The site on this bacterial YueH-like family protein poses a problem of mixed chemistry. Hydrophobic side chains from its strands and helices lie among lysines, acidic residues and polar amides, so a binder has to cover the greasy parts without stranding the polar groups beside them.

The target sequence: MKIKQLCHNSLRMNVYFYQNVDKEVMMIAIPDIYWSVELPIEMSKDEIHEELLMQFFNFYTENEADALARDICELIATN

The starting binder, a nanobody: QVQLQESGGGLVQPGGSLRLSCAASGTSDLGDNAGWYRQAPGKERELVASIIFGDDIGYAESVEGRFTISRDNVKNTLYLQMNSLKPEDTAMYYCRDFLENSWGQGTQVTVSS

Computed backbone of the complex, before any changes:
Amino acid sequence: MKIKQLCHNSLRMNVYFYQNVDKEVMMIAIPDIYWSVELPIEMSKDEIHEELLMQFFNFYTENEADALARDICELIATN
Amino acid sequence: QVQLQESGGGLVQPGGSLRLSCAASGTSDLGDNAGWYRQAPGKERELVASIIFGDDIGYAESVEGRFTISRDNVKNTLYLQMNSLKPEDTAMYYCRDFLENSWGQGTQVTVSS
Repeated sequence: MKIKQLCHNSLRMNVYFYQNVDKEVMMIAIPDIYWSVELPIEMSKDEIHEELLMQFFNFYTENEADALARDICELIATN
Repeated sequence: QVQLQESGGGLVQPGGSLRLSCAASGTSDLGDNAGWYRQAPGKERELVASIIFGDDIGYAESVEGRFTISRDNVKNTLYLQMNSLKPEDTAMYYCRDFLENSWGQGTQVTVSS
């Protein structure tokens, strides 16, 4: 499990990343906005971005949803 | 398209060790998200170890503490170190590149009493 931070709408939030290998899923959770998602573990970064965008669009404008989805995907990438 | 080739399987006694290798070749390198699956006779293929997001490692409960997944980006190779092997680890082992949805041909691991 990994915990990373981002800032969204002036709120510093923890983003939780977890694998459940036995279920073949990954989980992304942001408790500060009462949100989580469980996705197939084999999803690519681009597929994750599209799924996040679709979920956030229910709560945010397109620009805000895209910005949050992008920020989360940047936390996923490692050097 | 990445091409995958497993090696390192064989016959081993209970408590023994094996190291599996998955060499990637072709026009693409092994992606950031990859893992090892196994399939025992009469069972469904199951994920046993994975690396996602480049460095987040996970294991199935049945192998945690005994198996170690790793990768060598210079050699473009994924590894599975298997220690303390049990008869129930007997299976065909496959590597998979999640991004390309590419599978190797498999390598047999047999743990005999």

Numbering runs sequentially along each chain and follows no antibody scheme. All structures and effects here come from comparing computed models, and none is measured. Each variant is built on, and compared with, the best design so far, called the template.

## D55L

D55L is computed to be unfavorable. In the binder's CDR2, Asp55 forms a salt bridge with target Lys2. Leucine rests against Lys2 and Lys4 but cannot pair with a charge, which probably makes it a poor trade.

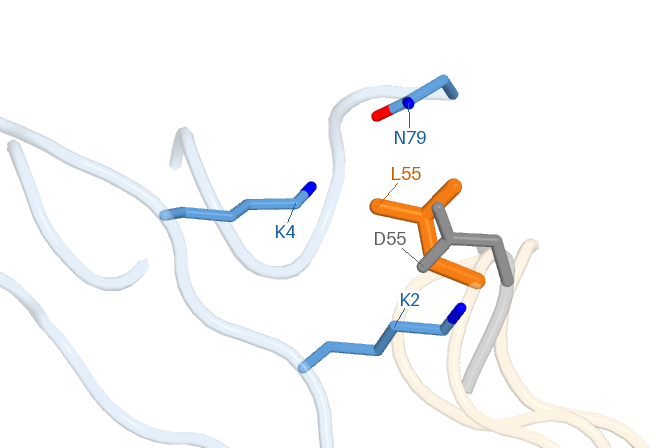
D55L near target Lys2 and Lys4, with the old binder laid onto the new pose, the old side chain gray, the new one orange and target residues blue. Here and below, any dashes link polar atoms that lie close in one sampled model; the description keeps to bonds found in a majority of the models.

## A34L/I52L

A34L/I52L outperforms the template in silico and replaces it. Position 34 in CDR1 makes no persistent target contact with either side chain. In CDR2, Leu52 keeps isoleucine's packing against target Gln19 and Ile41 but leaves Met26. Meanwhile, binder Asp32 and Asn33 gain hydrogen bonds to the backbone of target Asn79 and Ile76, respectively. CDR1 may be better seated, though neither substitution can be credited alone.

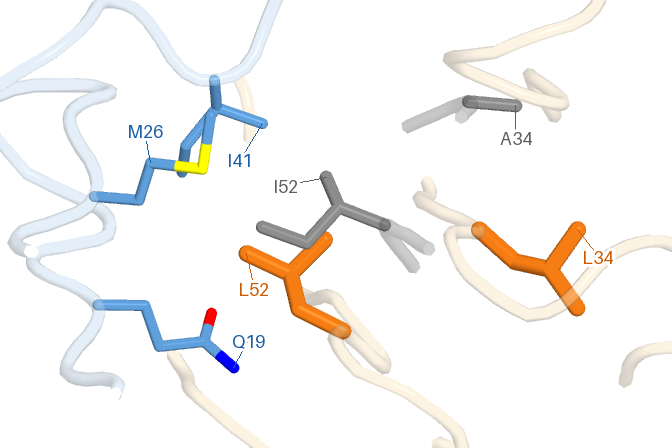
A34L/I52L, with target Gln19, Met26 and Ile41.

## I57P

I57P leaves predicted affinity essentially unchanged, and the template stays. Both side chains at this CDR2 position only graze target Gln19. Binder Asn33 loses its hydrogen bond to target Ile76, apparently at little cost.

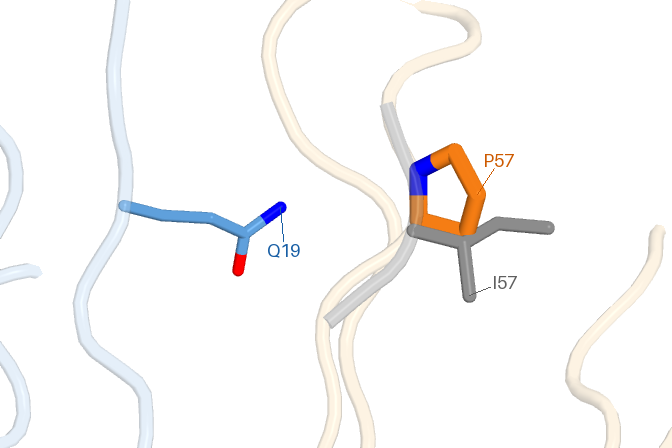
I57P beside target Gln19.

## D56Q/Y59L

D56Q/Y59L ranks lower. In CDR2, Asp56 hydrogen-bonds to the target's Met1 backbone and, through both side chain and backbone, to Gln19. The longer, neutral glutamine shifts toward Lys2 and Phe17, leaving Met1 and keeping only the backbone bond to Gln19. Position 59 just brushes target Val21 either way. The disturbed network at 56 is the likelier cause, but the pair is not separated.

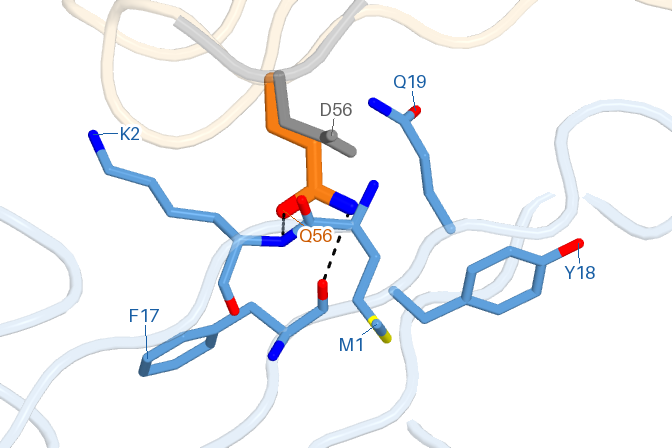
D56Q, with target Met1, Lys2, Phe17 and Gln19.

## F53R

F53R is predicted to impair binding. The CDR2 ring of Phe53 lies against target Phe17, Met26, Ile76 and Lys2, while its backbone hydrogen-bonds to Lys4. Arginine retains only the Ile76 contact. A flexible cation seems ill suited to a hydrophobic patch bordered by lysines.

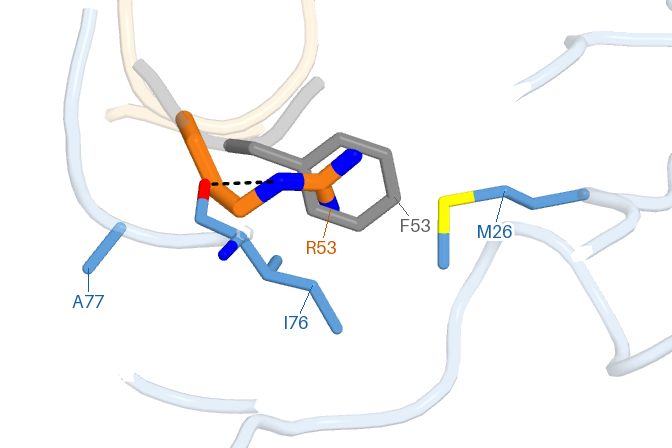
F53R near target Met26, Ile76 and Ala77, with the old binder laid onto the new pose.

## G58K

With G58K, the ranking hardly moves and the template is kept. Lysine at this CDR2 position packs against target Gln19 and Val21, which glycine scarcely reaches. Binder Asp32, however, loses its hydrogen bonds to the backbone of target Thr78 and Asn79, so gains and losses may cancel.

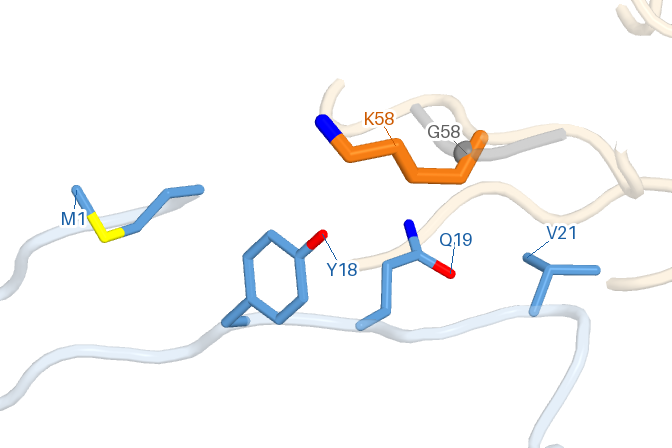
G58K, with target Gln19 and Val21.

## S50N/I57L

S50N/I57L underperforms in silico. Asparagine preserves the hydrogen bond from CDR2 Ser50 to target Gln19, and Leu57 remains as peripheral as isoleucine. Binder Asp32 loses its bond to the target's Thr78 backbone. The larger amide may fit less comfortably, but the local contacts do not explain the drop.

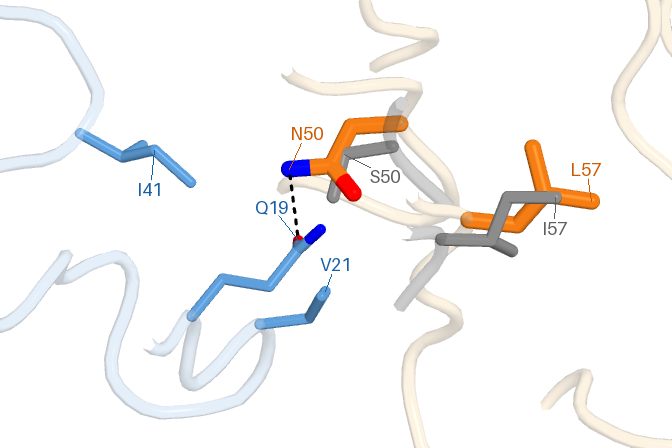
S50N/I57L, with target Gln19, Val21 and Ile41.

## I57L/F98I

Predicted affinity is higher for I57L/F98I, which becomes the template. Leu57 again only skims target Gln19. In CDR3, Phe98 packs against target Ile41 and Glu42, whereas the smaller isoleucine touches just Ile41. An aliphatic partner may suit Ile41 better, but no new contact accounts for the gain, and neither substitution is tested alone.

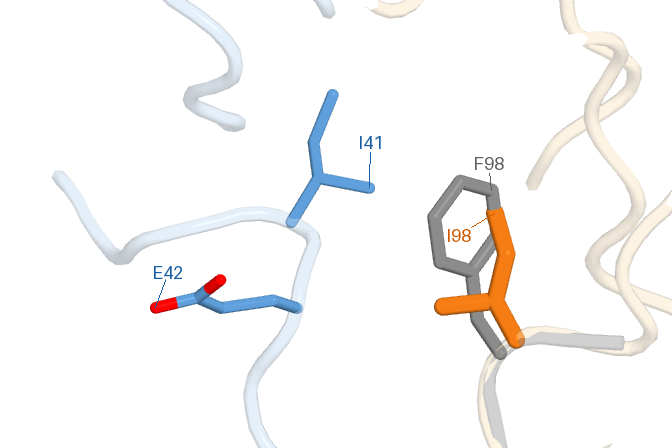
F98I, with target Ile41 and Glu42.

## S50G

S50G is computed to be strongly unfavorable. Removing the serine hydroxyl removes its hydrogen bond to target Gln19. The binder shifts, and CDR1 loses contacts with target Ile76, Ala77 and Thr78. Together with the asparagine variant, this suggests a need for a side chain that is both small and polar.

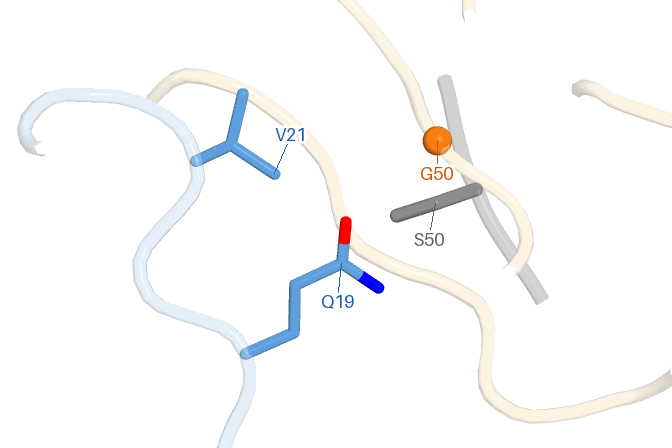
S50G, with target Gln19 and Val21.

## D56T

D56T lowers predicted affinity. Threonine keeps the backbone hydrogen bond to target Gln19 but loses aspartate's side-chain bond to it, along with the Met1 and Lys2 contacts. The pose moves, and new salt bridges from binder Asp55 to target Lys4 and binder Arg96 to target Glu42 do not compensate. As with glutamine, the carboxylate's particular reach and charge appear to be missed.

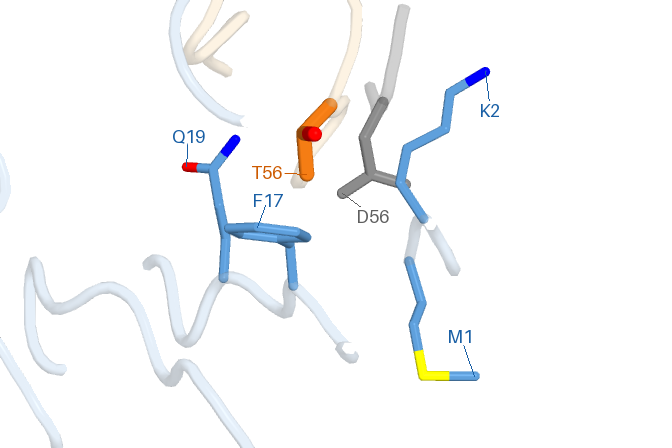
D56T, with target Met1, Lys2 and Gln19.

## L52G/G54Y

L52G/G54Y ranks far lower, and the complex can no longer be modelled reliably. The pair removes the leucine covering target Gln19 and Ile41 and puts a bulky ring on a CDR2 glycine that lay just within reach of target Ile76. Lost packing, crowding or an altered loop shape could each be responsible.

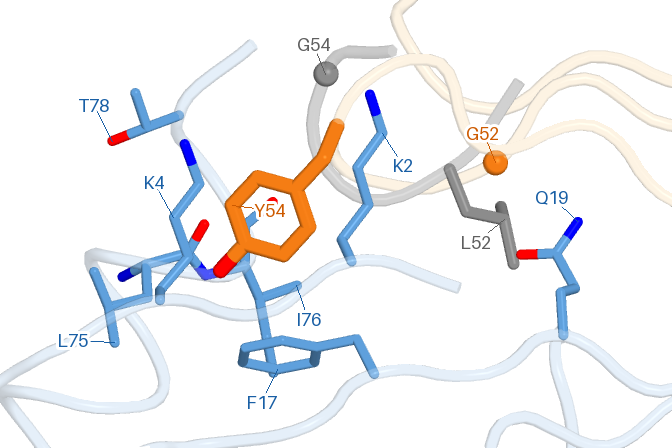
L52G/G54Y, with target Phe17, Gln19 and Ile76.

## N33V

N33V is predicted to weaken binding. Valine cannot reproduce the hydrogen bond from CDR1 Asn33 to the target's Ile76 backbone, and it merely grazes Ile41. Since I57P lost that bond harmlessly, the wider disturbance may matter more: binder Asp32 loses its Ala77 contact and its bond to the Thr78 backbone, and framework Leu47 loses its backbone bond to target Glu24.

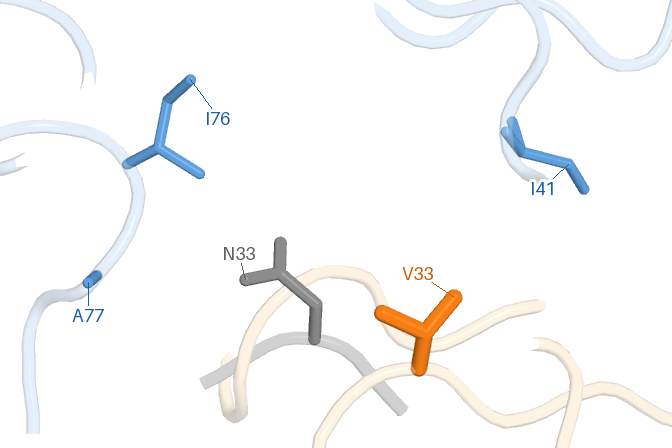
N33V, with target Ile41, Ile76 and Ala77.

## D56T/R96G

D56T/R96G underperforms severely in silico, leaving no trustworthy pose to inspect. D56T alone was less damaging, which implicates the added glycine in CDR3. Arg96 makes only a glancing contact with target Glu42 in the template, so it may instead support the loop or offer a fallback salt bridge once Asp56 is gone.

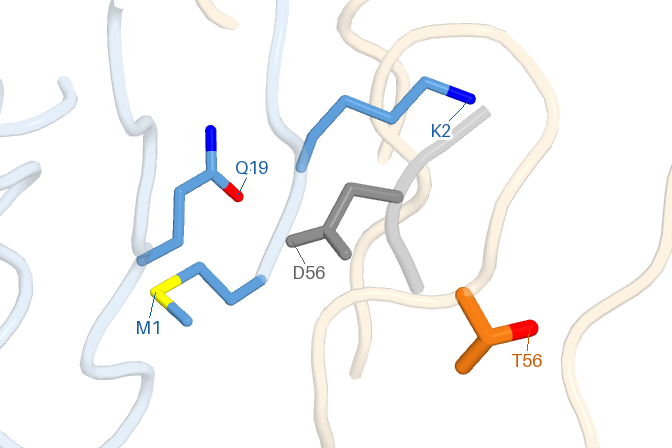
D56T, with target Met1, Lys2 and Gln19.

## Y59H/R96M

Y59H/R96M ranks below the template. Histidine, like tyrosine, hardly reaches target Val21. Methionine packs against target Glu42 but offers the acid no positive charge, and binder Leu52 loses contact with target Ile41. The missing charge is a plausible cause, although both variants that replace Tyr59 also rank lower, so its role remains open.

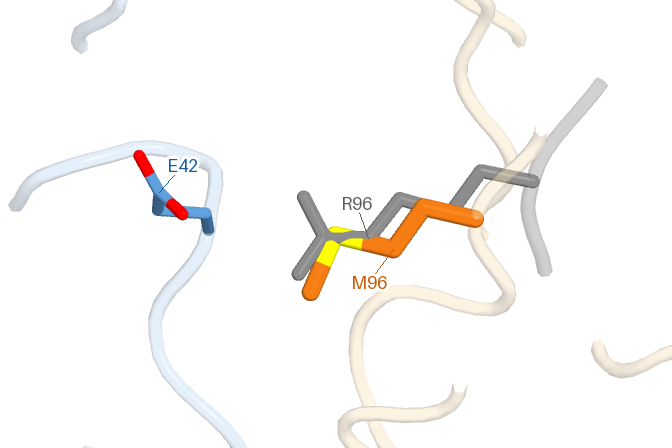
R96M beside target Glu42.

## D32S

D32S is predicted to improve binding and is carried forward. In CDR1, Asp32 hydrogen-bonds to the side chain and backbone of target Thr78. Serine bonds to the Ile76 backbone instead, as binder Asn33 lets go of it, and still packs against Ala77. In CDR3, Arg96 gains a hydrogen bond to the target's Glu42 backbone, and Ile98 packs against that residue. A small neutral hydroxyl can donate to an exposed carbonyl, which likely suits this helix end better than a carboxylate does.

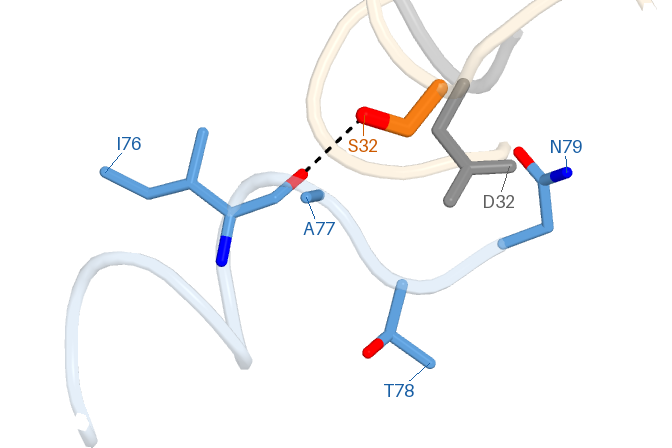
D32S, with target Ile76, Ala77, Thr78 and Asn79.

## L57E

L57E is computed to be about neutral, so Leu57 stays. Glutamate has the same marginal contact with target Gln19. Tolerance of both proline and an acid suggests that position 57 contributes little to the interface.

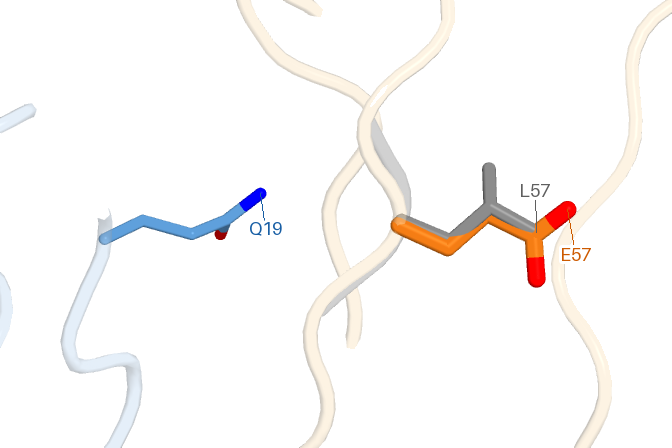
L57E beside target Gln19.

## S32D/L52I

Predicted affinity is much lower for S32D/L52I, which restores two starting residues. Aspartate gives up serine's contacts with target Ile76 and Ala77 and only brushes Thr78 and Asn79. Ile52 regains target Met26, but framework Leu47 loses its contact with target Ile41 and its backbone bond to Glu24. The result agrees with the earlier preference for serine, while the share due to position 52 is uncertain.

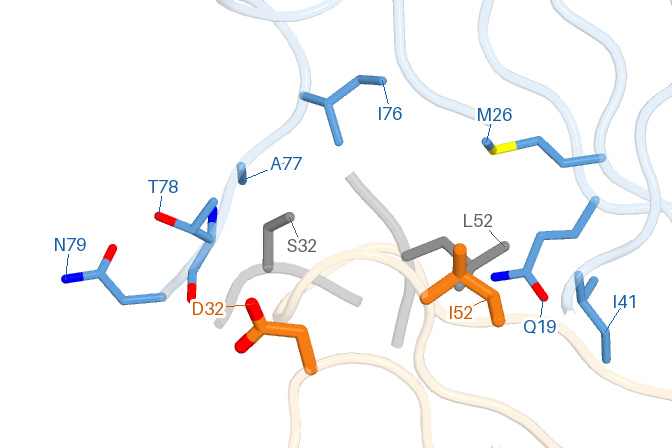
S32D/L52I, with target Gln19, Met26, Ile41 and Ile76 through Asn79.

## What the target asks of a binder

The best design carries D32S/A34L/I52L/I57L/F98I. It ranks far above the start, and its interface is modelled with confidence.

Its sequence: QVQLQESGGGLVQPGGSLRLSCAASGTSDLGSNLGWYRQAPGKERELVASILFGDDLGYAESVEGRFTISRDNVKNTLYLQMNSLKPEDTAMYYCRDILENSWGQGTQVTVSS

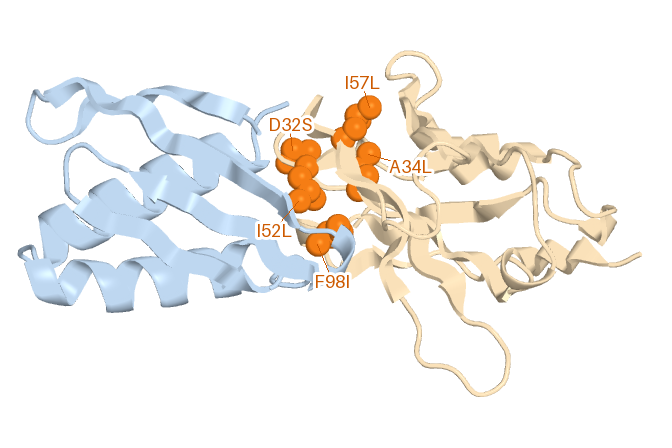
The final complex, with the target pale blue, the binder pale orange and side chains that differ from the start as orange spheres.

The predictions favor a CDR2 that matches the site's mixed chemistry. Binder Phe53 covers the hydrophobic patch of target Phe17, Met26 and Ile76, and Leu52 packs against Gln19 and Ile41. Around them, small polar side chains do best: Ser50 and Asp56 hydrogen-bond to target Gln19, and Asp55 pairs with Lys2.

On the flanks, the models favor serine at binder position 32 for the target's Ile76 backbone, with asparagine kept at 33. Arg96 beside target Glu42 and an aliphatic residue at 98 against Ile41 also fit the results, though that evidence comes from paired substitutions. Framework Leu47 packs against target Val21, Glu24 and Ile41 but is never varied. Positions 57 and 58 look permissive.

The predictions argue against placing a positive charge at 53, replacing either CDR2 aspartate with the neutral residues tried, or stripping position 50 to glycine. Glycine at 52 or 96 and bulk at 54 are also suspect. Extra contacts alone are a poor guide, since several variants gain them and still rank lower.